A minibinder against a UPF0033 domain

The surface that the binder covered on its target, a UPF0033 domain-containing protein from Bacillota, was made of strands and loops where acidic side chains lay among hydrophobic ones. The 90-residue minibinder met it with its first and third helices. All structures and binding outcomes described here came from computational prediction, not from experiment.

Target sequence: MIEVDCLGEICPVPIIRIKENLKSMKSGDSIKVVTDHSCTQQSVMDFFKNKKFKVQCEEVINGVWEITVIKG

Starting binder sequence: SKEEEVQRIFRAIIRELGALKSRGEINAENVGNAIVSVFRSFGFEARAEKISEDKFRLSVNGRSVELDVKKSPVEFYRKLYKIIEEVVNQ

Computed backbone of the complex, before any changes:
């Protein structure tokens, strides 16, 4: 499992960081991204739409979300 | 409101930690100093005691918490948010 701390980072920096980590992922691997910006949440959902990944999102602190991306 | 003050402190810390991230300067000493500086700017008594290269003890107005910059980001930010709430709601 890979964890990426993207608090304080705005688009497109977080999605770029996520893309860099995708290269090392195998089927069943996951990446967790922590963000405080809704644009990051949307960009992740948009990027992984119709791809072999499952995306989950949870508000873990007031104004902070953890996005989990699981490779199919 | 108290919630607004909690958020203002949290966001200020996030901004300082973001600057450290962009410079590749994340470690216990730098993160501890940044957090202490923010708390002091809001009028709180704060200090950080280095425990190891990755871990420090943050003390604010007599309350303390251990923080680890290499552990899960969610765990780090939950601990940070909690101590902010505690000192603001005193």
């Amino acid at each position: 499992m890979i964890e990426v701390d993207c608090l304080g980072e705005i688009c497109p920096v977080p999605i770029i960081r996520i893309k860099e980590n995708l290269k090392s992922m195998k089927s069943g691997d996951s990446i967790k991204v922590v963000t405080d910006h809704s644009c990051t949440q949307q960009s992740v959902m948009d990027f992984f739409k119709n791809k072999k990944f499952k995306v989950q999102c949870e508000e873990v602190i007031n104004g902070v979300w953890e996005i989990t991306v699981i490779k199919g | 409101s108290k919630e607004e003050e909690v958020q203002r402190i949290f966001r200020a810390i996030i901004r300082e930690l973001g600057a450290l991230k962009s410079r590749g300067e994340i470690n216990a000493e730098n993160v501890g100093n940044a957090i202490v500086s923010v708390f002091r700017s809001f009028g709180f008594e704060a200090r950080a005691e280095k425990i190891s290269e990755d871990k420090f003890r943050l003390s604010v107005n007599g309350r303390s918490v251990e923080l680890d910059v290499k552990k899960s980001p969610v765990e780090f930010y939950r601990k940070l948010y909690k101590i902010i709430e505690e000192v603001v709601n005193q």

From the first helix, binder E3 hydrogen-bonded to target N62, F10 and I14 rested on target V64 and L7, and R11 and K21 formed salt bridges with target D36 and D5. From the third, P73, V74, Y77, R78 and Y81 covered a stretch running from target E3 and D5 to V60 and I61. Each trial made substitutions in the best binder so far, called the reference.

The first trial put K21E and Y77W into the binder, and predicted affinity fell sharply. No reliable complex emerged. K21 had paired with target D5 and hydrogen-bonded to the L7 backbone, while Y77 had touched both residues. A glutamate facing D5 would plausibly be repelled, although this trial could not separate the substitutions.

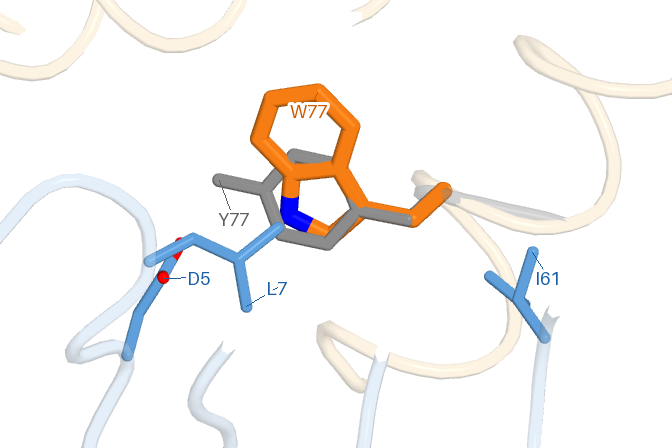
Y77W near target D5, L7 and I61, overlaid on the reference pose, with the old side chain gray, the new one orange and target residues blue. The close-ups each come from a single predicted structure, whose polar contacts are dashed; only those that persist from model to model count as bonds in the text.

Given K21R, the model expected improved binding. Arginine kept the lysine's interactions, packed against target D5 and extended a salt bridge to target E9. Its broad guanidinium group probably suited a site where carboxylates and backbone could be engaged together. This variant became the reference.

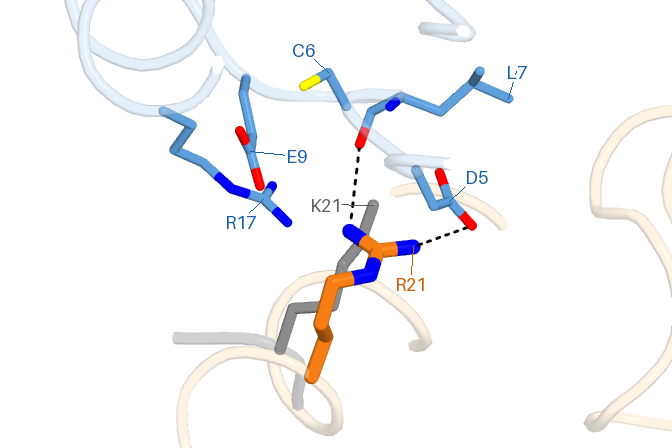
K21R with target D5, C6, L7, E9 and R17.

With P73I and Y77W aboard, the binder's predicted affinity rose. Isoleucine covered target E3, D5 and V34, as proline had, and also reached V4. Tryptophan retained the hydrogen bond to D5 and the packing on L7, but no longer packed on D5, and binder S72 lost its hydrogen bond to target E3. Neither substitution could be credited alone, and both were carried forward. Tryptophan's acceptance here pointed to K21E as the likelier cause of the first result.

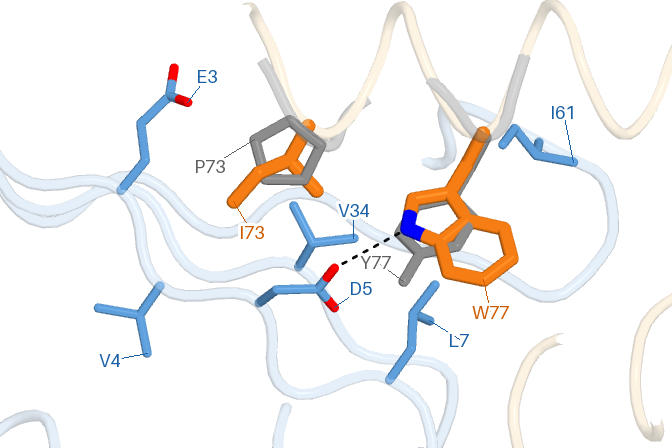
P73I and Y77W with target E3, V4, D5, L7, V34 and I61.

In simulations of the complex, the L17R variant bound about as favorably as the reference. The binder's leucine had made no lasting contact, whereas arginine formed a salt bridge with target D5. That aspartate was already served by binder R21 and W77, so another partner may have added little. The reference stood.

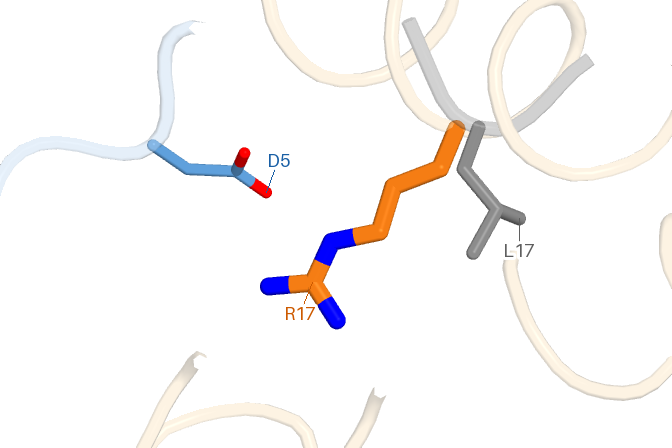
Binder L17R beside target D5.

In the variant with Q7L, I14K, S72H and V74K, predicted recognition of the target was much poorer. The model could not place the binder with confidence. Q7 and S72 had only grazed the target, but I14 had packed on target L7, and V74 on V60 and E66. Charging these hydrophobic positions was a plausible, though not isolated, cause.

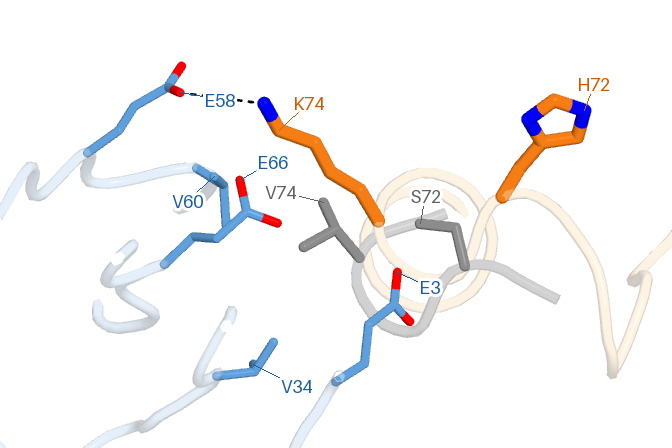
V74K and S72H with target E3, V34, E58, V60 and E66.

When E3P, I73L, V74L and Y81A went into the binder, predicted affinity dropped steeply, leaving no dependable pose. Proline could not supply the glutamate's hydrogen bond to target N62, and alanine removed the ring that had lain on target I61. The leucines preserved hydrophobicity but changed the shape presented to target V34 and V60. Any of these might have mattered.

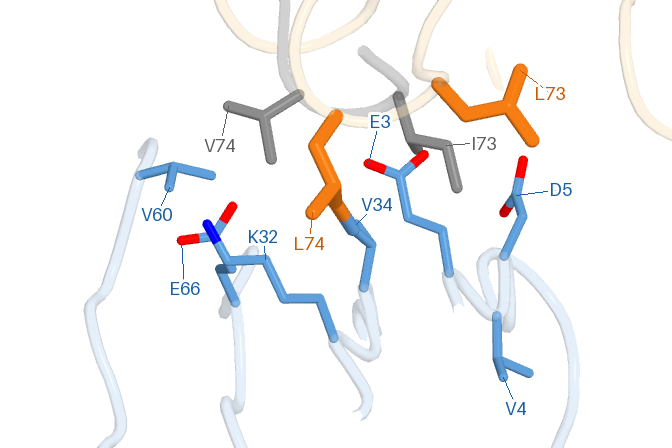
V74L and I73L with target E3, V4, D5, K32, V34, V60 and E66.

Given R11Y and V74H, the model expected greatly diminished binding and settled on no clear arrangement. Tyrosine lacked the charge with which R11 had paired with target D36, and histidine put a polar ring where valine had met target V60. Their separate costs remained unknown.

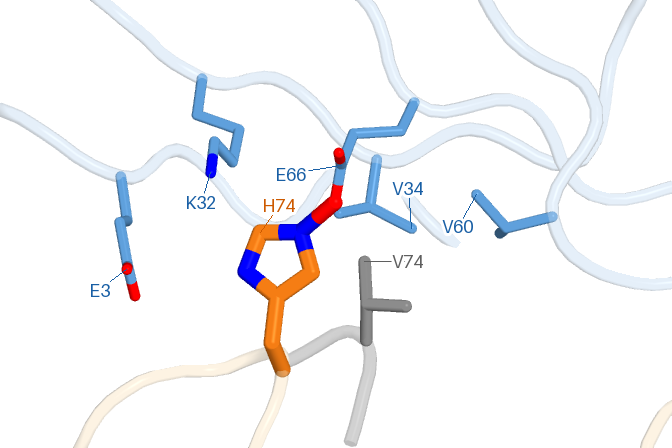
V74H with target E3, K32, V34, V60 and E66.

A binder carrying Q7F, S72F, V74E and R78L was predicted to lose much of its affinity. Its placement was uncertain. V74E brought a negative charge to a position that had touched target E66, which suggested repulsion. Leucine could not reproduce the hydrogen bond from R78 to the target's V60 backbone, and the phenylalanines added bulk at the rim.

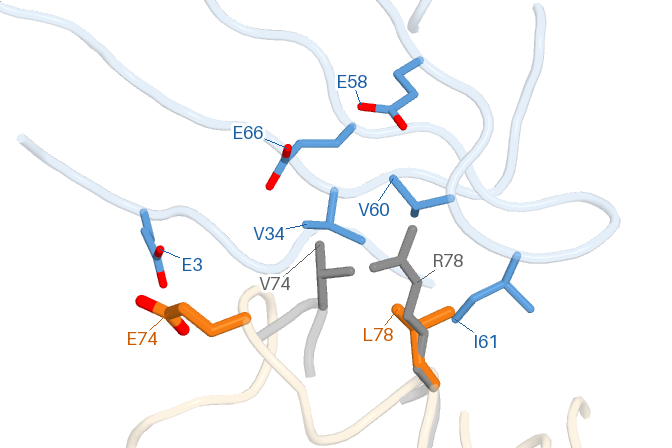
R78L and V74E overlaid on the reference pose, with target E3, V34, E58, V60, I61 and E66.

In simulations, the E3Q variant bound about as well as the reference. The binder's hydrogen bond to target N62 faded to a glancing contact, implying that this bond near the chain's beginning contributed little. The substitution was not kept.

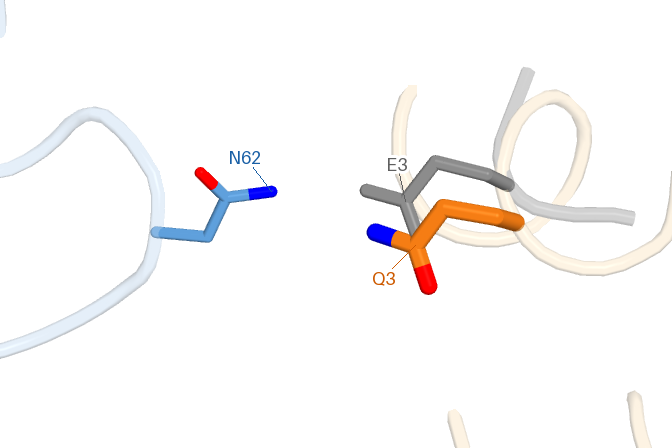
Binder E3Q beside target N62.

In the L17H variant, predicted recognition was better. Histidine only brushed target D5, where leucine had made no steady contact, and binder V74 ceased packing on target E66. The contacts did not explain the gain, particularly since arginine's full salt bridge from this position had brought none. This variant became the reference.

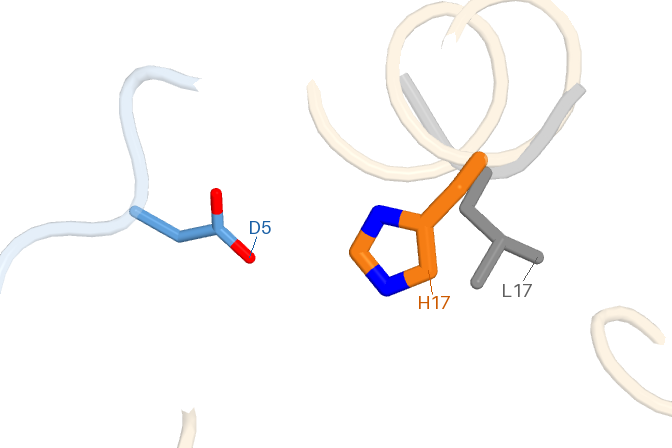
Binder L17H beside target D5.

Putting I9V, R11K, R21K and W77Y into the binder lowered predicted affinity. Position 9 stayed off the interface, and the lysines kept the salt bridges. However, K21 lost the hydrogen bond to the target's L7 backbone, Y77 made none to D5, and I73 slipped off target V4. New contacts elsewhere, including hydrogen bonds from binder Q7 and Y81 to target N62, apparently did not compensate.

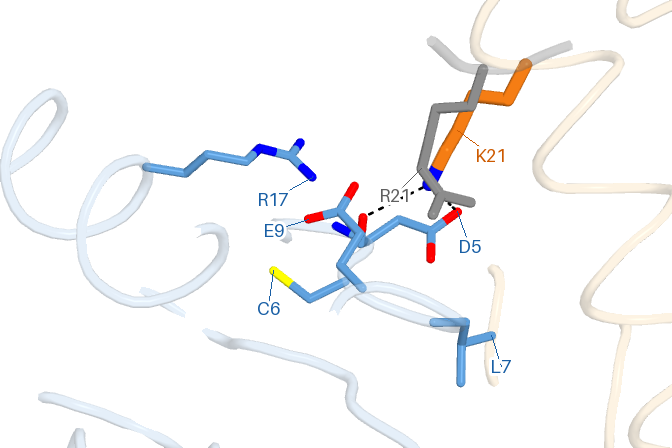
R21K with target D5, C6, L7, E9 and R17.

Given R21Y alone, the model expected far weaker binding. Tyrosine packed against target R17 but gave up the salt bridges to D5 and E9 and the backbone hydrogen bonds to D5 and L7. Although it also removed a positive charge from beside target R17, the polar network appeared to be worth much more than that relief.

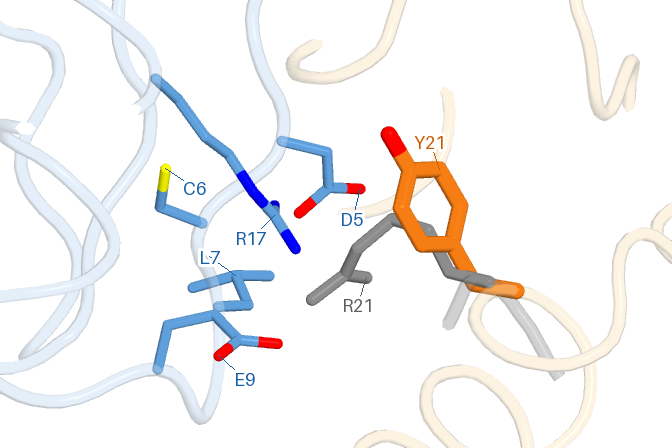
R21Y with target D5, C6, L7, E9 and R17.

With R21K and F44Y in the binder, predicted affinity fell. Position 44 lay away from the target. Lysine retained the salt bridges and backbone hydrogen bonds but did not pack on target D5, and binder R11 stopped packing on D36. F44Y could have contributed, but the result agreed with the earlier preference for arginine and suggested that charge was only part of its value.

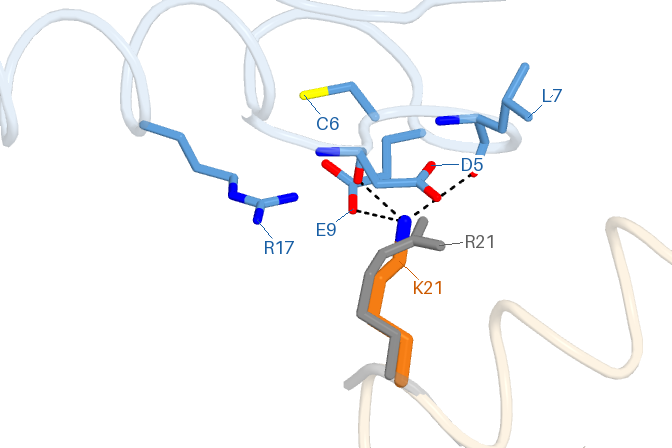
R21K among target D5, C6, L7, E9 and R17.

In simulations, the variant with E3H, F10Y, S72V and V74S bound far less favorably than the reference and had no well-defined pose. F10Y added a hydroxyl to the ring resting on target V64, while V74S offered target V60 a smaller, polar partner. These seemed likelier causes than the peripheral changes at positions 3 and 72, though none was tested alone.

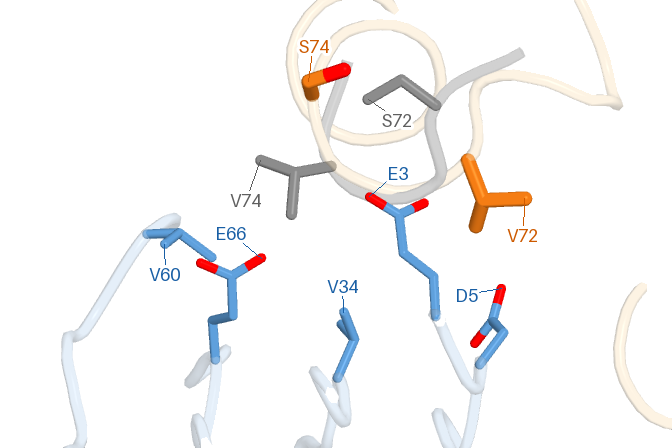
V74S and S72V overlaid on the reference pose, with target E3, D5, V34, V60 and E66.

In the variant with I14E, H17S, R21Y and Y81F, predicted recognition was much poorer, and no trustworthy complex formed. R21Y had already been costly by itself. I14E additionally set a carboxylate where isoleucine had packed on target L7. Any effect of losing the histidine near target D5, or the tyrosine hydroxyl at the I61 contact, was obscured.

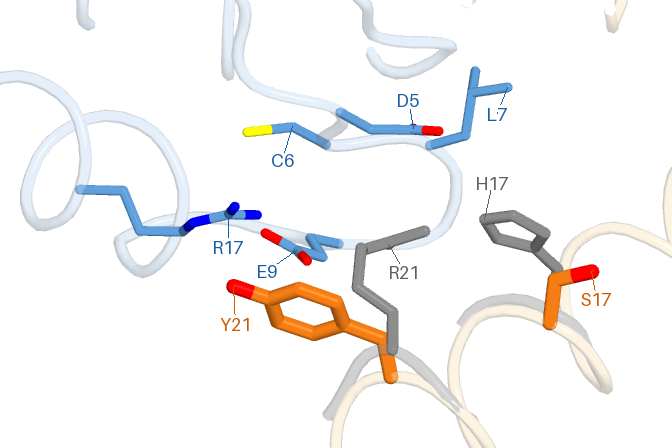
R21Y and H17S overlaid on the reference pose, with target D5, C6, L7, E9 and R17.

When R78Q was put into the binder, predicted affinity held about level. Glutamine preserved both the hydrogen bond to the target's V60 backbone and the packing on I61, so this position seemed to need a long hydrogen-bond donor more than a charge. The reference kept its arginine.

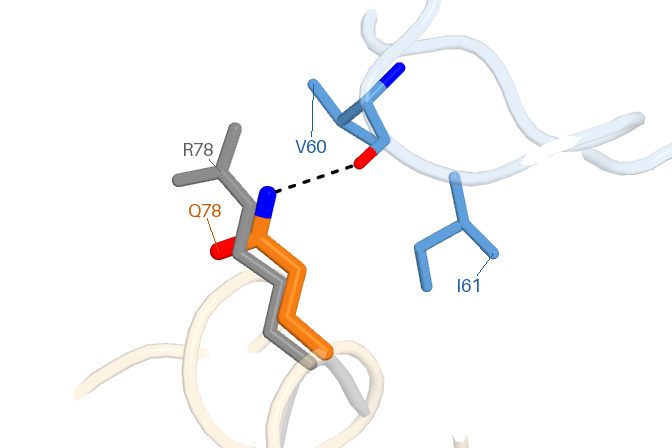
R78Q with target V60 and I61.

Given G18A, V31A, S64V and V69E, the model expected improved binding. Of these binder positions, only 18 reached the target, its new methyl group settling against G8, where the absence of a side chain allows close approach. The I73 backbone gained a hydrogen bond to target E3, while R11 lost its packing on D36. Alanine also favors helices more than glycine does, but the distant substitutions may have shared in the gain. All were retained.

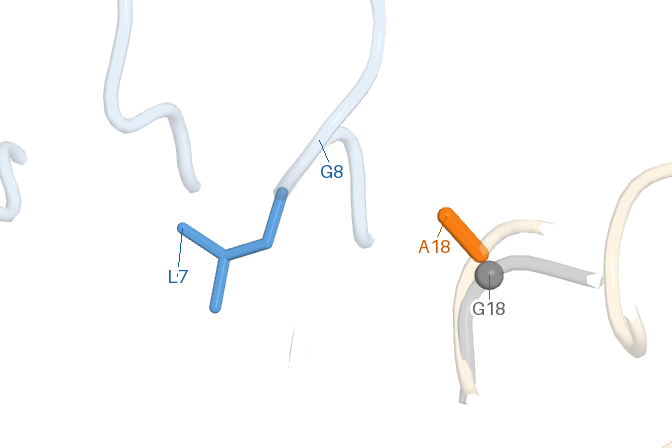
G18A with target L7 and G8.

That variant was the best overall, with a confidently modelled interface and far better predicted binding than the starting design. It carried L17H, G18A, K21R, V31A, S64V, V69E, P73I and Y77W.

Final binder sequence: SKEEEVQRIFRAIIREHAALRSRGEINAENAGNAIVSVFRSFGFEARAEKISEDKFRLSVNGRVVELDEKKSIVEFWRKLYKIIEEVVNQ

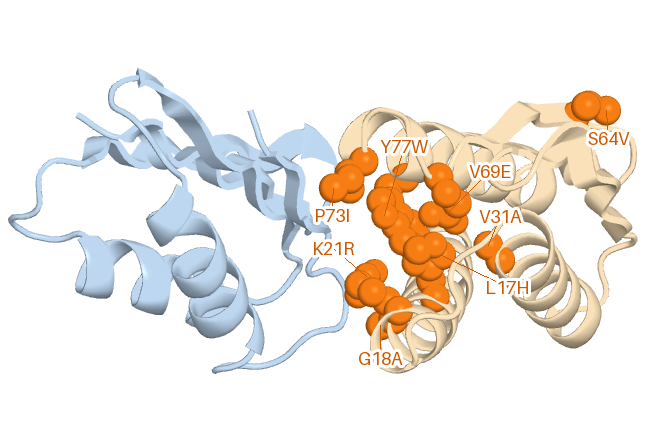
The final complex, with the target pale blue, the binder pale orange and side chains that differ from the start as orange spheres.

The predictions favored, most clearly, arginine at binder position 21, engaging target D5, E9 and the neighboring backbone. Lysine served less well there, and tyrosine much less. Nearby they favored histidine at 17, for unclear reasons, and, as parts of combined changes, alanine at 18 against target G8, isoleucine at 73 across the strand bearing E3 to D5, and tryptophan at 77 touching D5 and L7.

The favored designs also kept hydrophobic F10, I14, V74 and Y81 over target L7, V60, I61 and V64, a positive residue at 11 facing D36, and a long donor at 78 for the V60 backbone. The changes to avoid were loss of the positive charge at 21 and, more tentatively, charge at 14 or replacement of V74. Every variant altering 14 or 74 fared far worse in the model, though always alongside other substitutions.